# Gripping a loop on phage FluMu protein gp41

How does an antibody hold a surface made largely of loop? The site we are looking at, on phage FluMu protein gp41 from Burkholderiales, mixes exposed backbone and charged side chains with a few nonpolar patches. A binder has to cover those patches while finding partners for the polar groups it takes away from water.

Every structure here is predicted, and every change in binding is a computational model's assessment of such an interface, not a measurement.

Our target: MPNFVGKFKKGMKIGKEVHMDYELREMTTEDMLEAEVEAPLSTPMNYKAAVAARQLVRVGSYEGPFTTGMVRKLHPVDFNELTMVGLDEVAKLGEDSSPSVETD

Our starting antibody Fv: VH: QVQLQQSGPRLVRPSQTLSLTCAISGDSITSSILELSWIRQSPSRGLEWLGRTYHDPSVPNKYAVSVESRITVNPDTSRNQFTLQLNSVTPEDTALYYCARIKEDLDEGRIEFYWGQGTLVTVSS VL: QSALTQPASVSGSPGQSITISCTGTSSDFGNSLRWHWYQQHPDKAPKVLLYEVSKRPSGVSSRFSGSKSGNTASLTISGLQAEDQADYHCQSTDGDRRAVFGGGTKLTVL

Numbering is sequential along each chain, not by an antibody scheme, and I call the antibody's residues heavy or light. At the start, heavy CDR-H2 lies along target P65, T67 and T68, CDR-H3 reaches target I14 and Y62, and light CDR-L1 hydrogen-bonds to target E63 and G64. Each trial edits the best design so far, the current lead, and is compared with it.

## Trial 1

We begin with heavy Y54I and D56H in CDR-H2, and heavy E104M in CDR-H3. The tyrosine rests on target P65, the aspartate rests on target T67, and the glutamate grazes target Y62 and G64.

The calculation strongly disfavors this set. It gives no reliable bound structure, so contacts cannot tell us why.

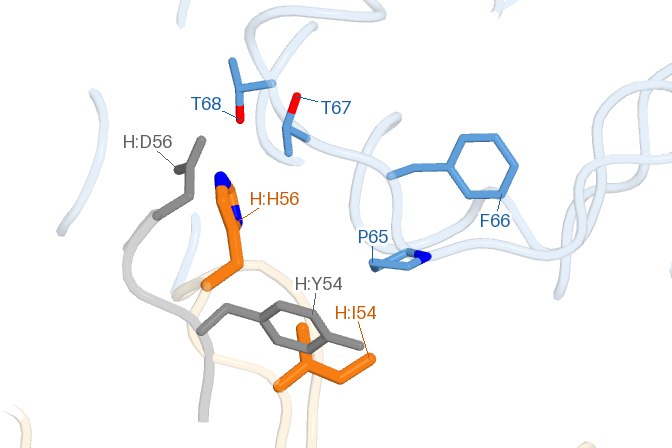
Heavy D56H and Y54I beside target P65, F66, T67 and T68, with old side chains gray, new ones orange and target residues blue. The close-ups each come from a single predicted structure, whose polar contacts are dashed; the text follows the consensus of the predictions, so the two can differ.

## Trial 2

Next come heavy E104H, light L33N and light G95R. Heavy E104 only skims the target, light L33 bonds through its backbone to target E63, and light G95, in CDR-L3, has no lasting contact.

This combination is favored and becomes the current lead. Heavy H104 now lies against target P65, and light N33 keeps the backbone bond while packing against target E63, although hydrogen bonds to target K16 and R58 are lost elsewhere. A histidine ring plausibly suits the proline ring, but we cannot divide the credit among three edits.

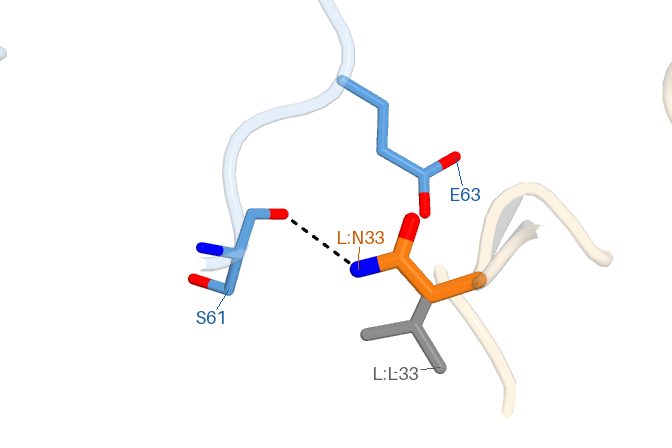
Light L33N with target S61 and E63.

## Trial 3

Heavy Y54V shrinks a side chain that sits on target P65, while heavy I111L changes a CDR-H3 residue with no stable contact.

The pair is favored, and both edits carry forward. The valine only brushes target P65, but heavy E35 now meets that proline, and heavy L106 gains a backbone hydrogen bond with target G15 and contact with target M70. Perhaps removing the bulky ring lets neighboring loops settle closer.

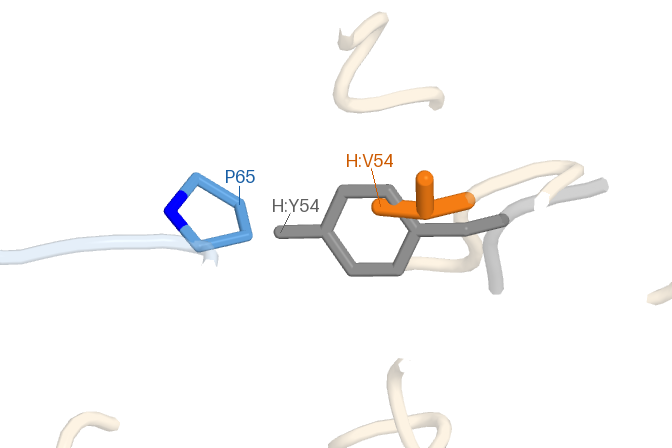
Heavy Y54V next to target P65.

## Trial 4

Now consider two tyrosines, heavy D56Y and E108Y. The aspartate touches target T67, and the glutamate, in CDR-H3, just reaches target G15 and K16.

The calculation is indifferent, so the current lead stays. Heavy Y56 still touches target T67. Heavy P57 and S58 pick up contacts around target E38 and R54, but the serine lets go of target T68, which looks like an even trade.

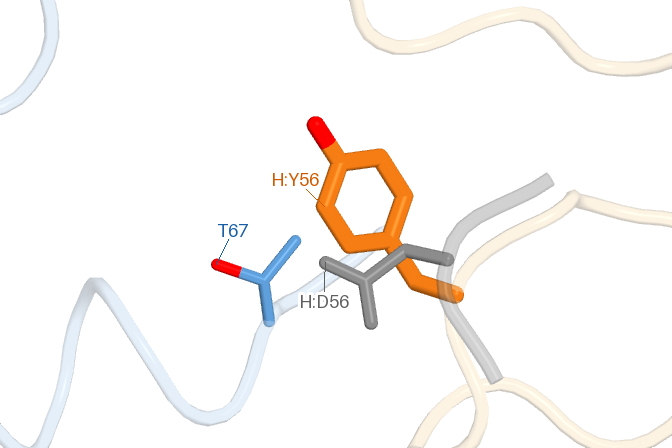
Heavy D56Y beside target T67.

## Trial 5

Here we have heavy V59L and light N33L. The valine, in CDR-H2, covers target P65 and T67. The asparagine now bonds to the backbone of target S61, and through its own backbone to target E63.

The result is disfavored. Heavy L59 reaches the same two residues, but heavy E35 leaves target P65, and light L33 replaces the bond to target S61 with packing. The longer heavy side chain may displace its neighbors, though either edit could contribute.

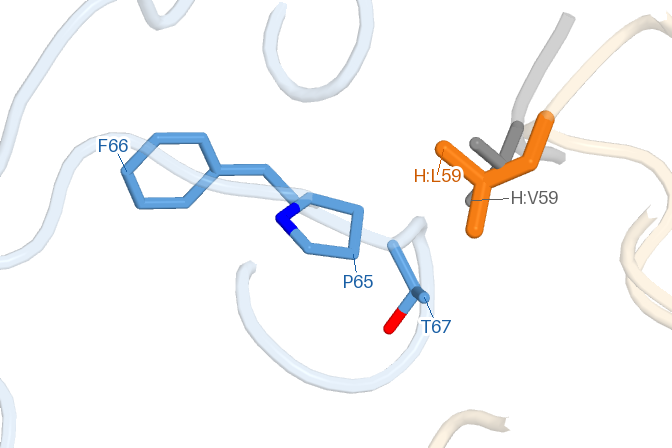
Heavy V59L with target P65, F66 and T67.

## Trial 6

Light R34Y and R97N replace two arginines. The first, in CDR-L1, leans on target E63 and bonds to the backbone of target G64. The second, in CDR-L3, bonds to the backbone of target E63.

This pair is heavily disfavored. Both replacements still make hydrogen bonds, but heavy L106 loses target G15 and M70, and heavy K62 comes near the like-charged target R25. Removing two positive charges beside an acidic residue may add to the cost.

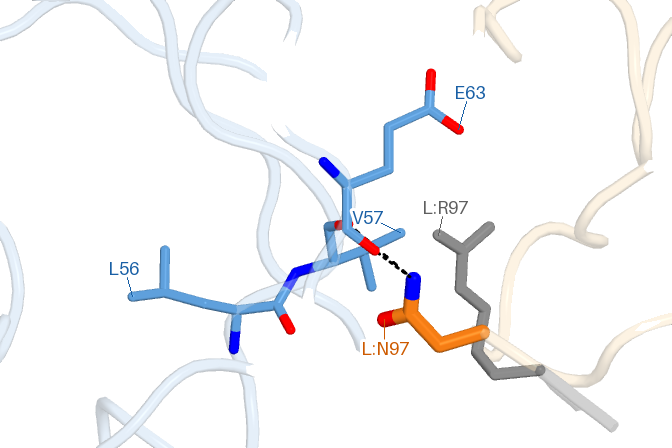
Light R97N among target L56, V57 and E63.

## Trial 7

What about heavy D107N with light R34T? The aspartate, in CDR-H3, grazes target G15 and K16, while the arginine holds target E63 and G64.

The calculation has no real preference, and we keep the current lead. Light T34 gives up the bond to target G64 but bonds to target E63 through both backbone and side chain. A small polar residue can apparently stand in for this arginine.

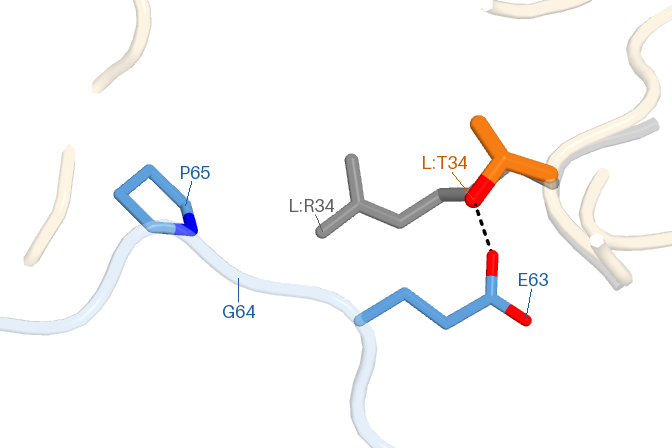
Light R34T with target E63, G64 and P65.

## Trial 8

Heavy E108D shortens a side chain at the fringe of target G15 and K16. Light N33K replaces the asparagine bonded to target S61 and E63.

The variant is neither favored nor disfavored, and is set aside. Heavy D108 falls out of contact, and light K33 loses target S61 but retains the bond to target E63. That bond comes from the antibody's backbone, which may explain the tolerance.

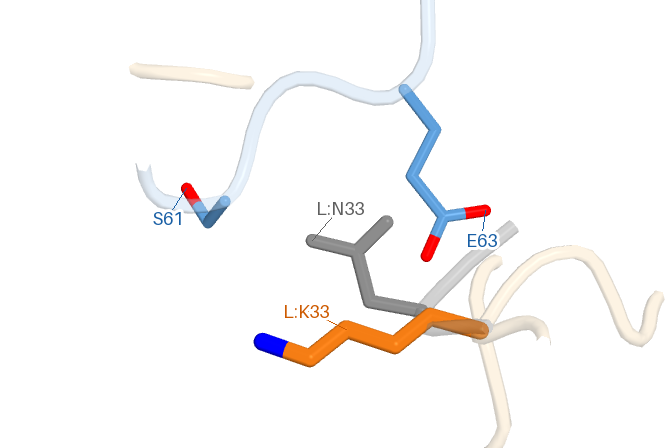
Light N33K near target S61 and E63.

## Trial 9

We turn to heavy D56Q, at the contact with target T67, and light N33L, at the bonds to target S61 and E63.

It comes out about level, and neither edit is kept. The glutamine stays on target T67, the leucine rests on target S61, and CDR-H2 trades target T68 for E38 and R54. Since light N33L is tolerated here, heavy V59L becomes the likelier culprit in trial 5.

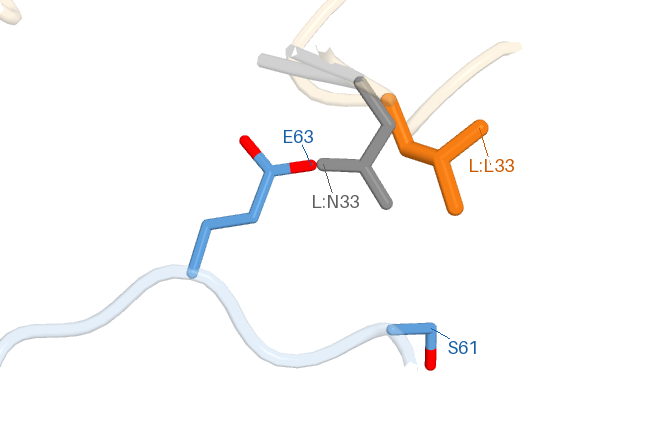
Light N33L beside target S61 and E63.

## Trial 10

Heavy D107S alters a faint contact with target G15 and K16, and light N33Y puts a ring where asparagine bonds to target S61 and E63.

The calculation disfavors it. The serine remains peripheral and the tyrosine keeps only the backbone bond, while light R34 loses target G64 and heavy L106 loses target M70. The ring may be harder for CDR-L1 to accommodate than leucine or lysine.

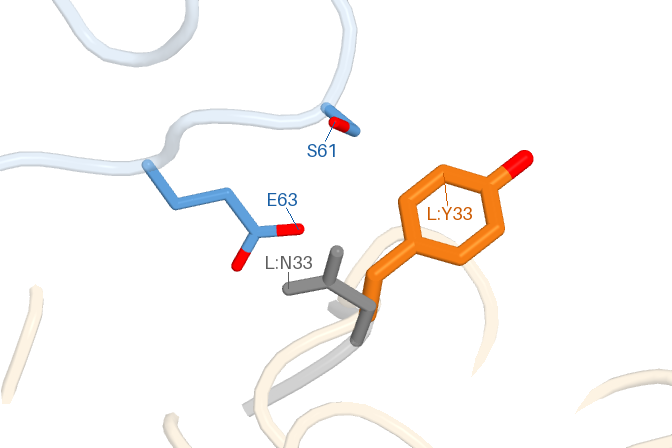
Light N33Y with target S61 and E63.

## Trial 11

Now heavy V59H changes the valine over target P65 and T67, and light N33K again replaces the partner of target S61 and E63.

This is disfavored by a wide margin. The histidine bonds to the backbone of target F66 and T67, but it leaves the proline, and heavy S58 releases target T68. With light N33K tolerated in trial 8, I suspect the histidine: its new hydrogen bonds seem not to repay the lost fit.

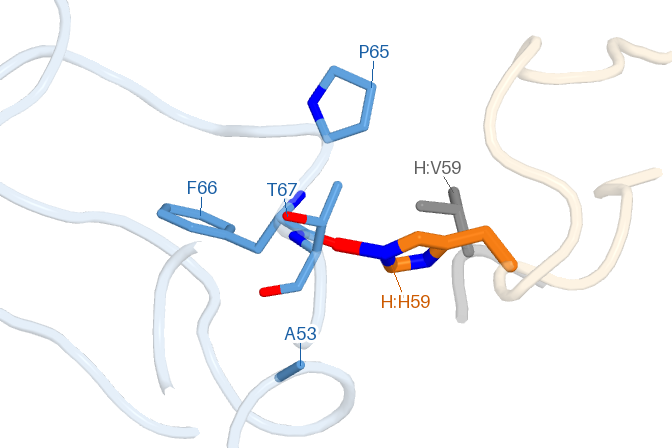
Heavy V59H among target A53, P65, F66 and T67.

## Trial 12

Heavy H55S is in CDR-H2, and heavy K103D reverses a charge in CDR-H3. Neither original residue has a persistent target contact.

The calculation favors the pair, giving us a new current lead. The replacements also stay off the target. Heavy V54 closes onto target P65 and heavy D107 onto target K16, while heavy L106 loses target G15 and M70. These exchanges do not clearly explain the gain, which may come from loop shape or overall charge.

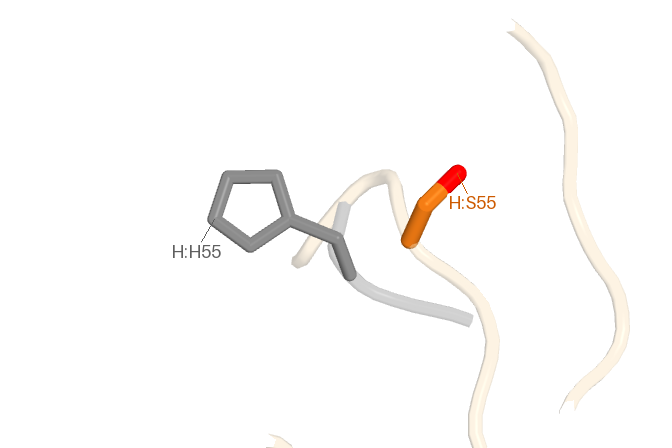
Heavy H55S, with no target residue near enough to draw.

## Trial 13

Take heavy D56K, heavy H104L and light R95H together. The old residues respectively touch target T67, lie against target P65 and graze target M1.

The set is strongly disfavored. The lysine keeps target T67, and light H95 has no steady partner. Heavy L104 moves to target Y62, which heavy L106 then loses. Leaving the proline and displacing a neighbor could be costly, but so could the charge reversal at heavy 56.

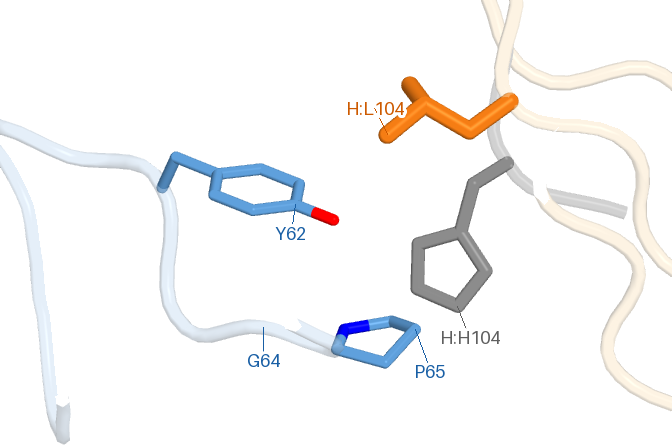
Heavy H104L with target Y62, G64 and P65.

## Trial 14

Heavy V59L and H104T change two residues that meet target P65, the valine also reaching target T67.

The calculation sharply disfavors them. No dependable complex emerges, so I can only infer that disturbing two of the proline's partners undermines the fit.

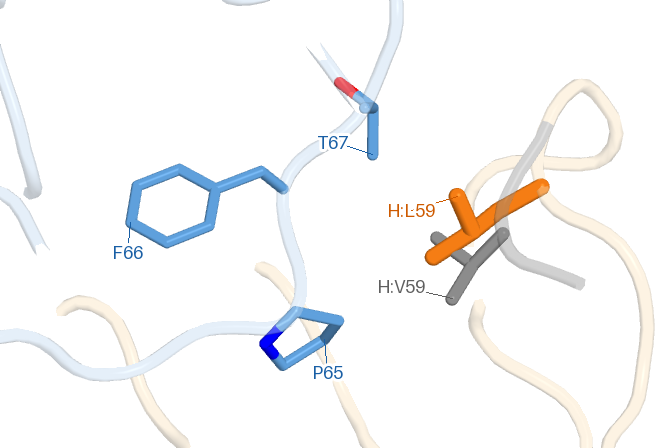
Heavy V59L alongside target P65, F66 and T67.

## Trial 15

Heavy V54K replaces a valine against target P65, and light R34L replaces the arginine bonded to the backbone of target G64.

This variant is strongly disfavored, with no trustworthy structure to inspect. Chemistry suggests two possible problems: a charge against a nonpolar ring, and a side chain unable to hydrogen-bond where both arginine and threonine can.

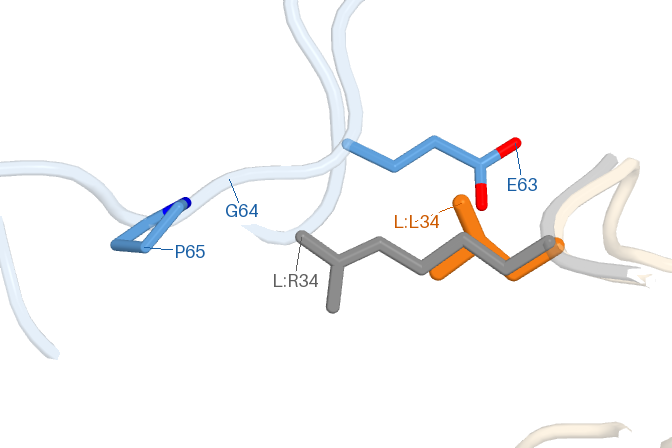
Light R34L, laid onto the earlier design's pose, with target E63, G64 and P65.

## Trial 16

Heavy V59A trims the valine covering target P65 and T67, while light R95Y replaces the arginine that brushes target M1.

The pair is disfavored. The alanine only skims target P65 and F66, and light R34 loses target G64. The tyrosine grazes target R25, which gains a salt bridge with light D96 but also nears heavy K62. Alanine is plausibly too small to fill the valine's place.

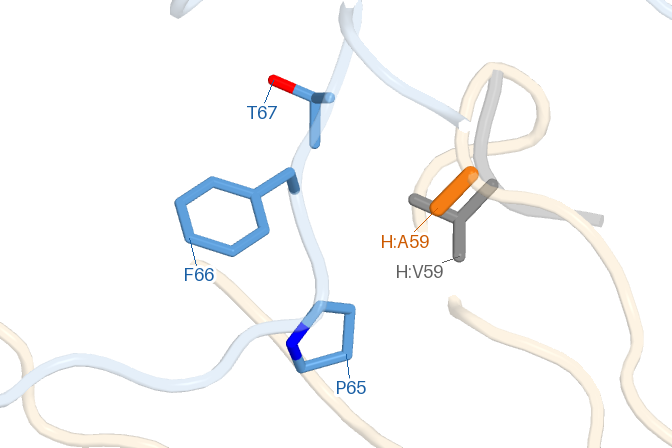
Heavy V59A near target P65, F66 and T67.

## What this target wants

The best design overall comes from trial 12, and the calculation strongly favors it over the start. It carries heavy Y54V, H55S, K103D, E104H and I111L, with light L33N and G95R.

Its sequence: VH: QVQLQQSGPRLVRPSQTLSLTCAISGDSITSSILELSWIRQSPSRGLEWLGRTVSDPSVPNKYAVSVESRITVNPDTSRNQFTLQLNSVTPEDTALYYCARIDHDLDEGRLEFYWGQGTLVTVSS VL: QSALTQPASVSGSPGQSITISCTGTSSDFGNSNRWHWYQQHPDKAPKVLLYEVSKRPSGVSSRFSGSKSGNTASLTISGLQAEDQADYHCQSTDRDRRAVFGGGTKLTVL

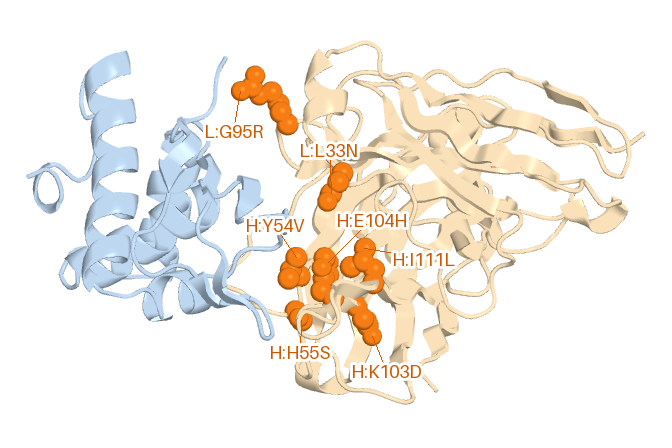
The whole final complex, with the target pale blue, the binder pale orange and side chains that differ from the start as orange spheres.

The predictions favor a snug enclosure of target P65, built from heavy I33, E35, V54, V59 and H104. They prefer compact valine at heavy 59, and the favored combinations bring valine to heavy 54 and a histidine ring to heavy 104. Around this center, nonpolar heavy L106 covers target I14 and Y62, heavy S58 bonds to the backbone of target T68, and acidic heavy E108 pairs with target K16.

From the light chain, the predictions favor hydrogen bonds: light S32 and the backbone of light N33 to target E63, and light R34 and R97 to the backbones of target G64 and L56. They leave some freedom at heavy 56, 107 and 108 and at light 33, and they accept threonine at light 34. Loop residues that never touch the target can also improve predicted binding.

What should we avoid? The disfavored designs resize heavy 59, put methionine, leucine or threonine at heavy 104, place lysine at heavy 54 or tyrosine at light 33, or remove light R34 and R97 together. Each of those edits comes with others, so treat them as warnings about likely causes. The modelled preference is to fit the proline closely and keep polar partners along the backbone beside it.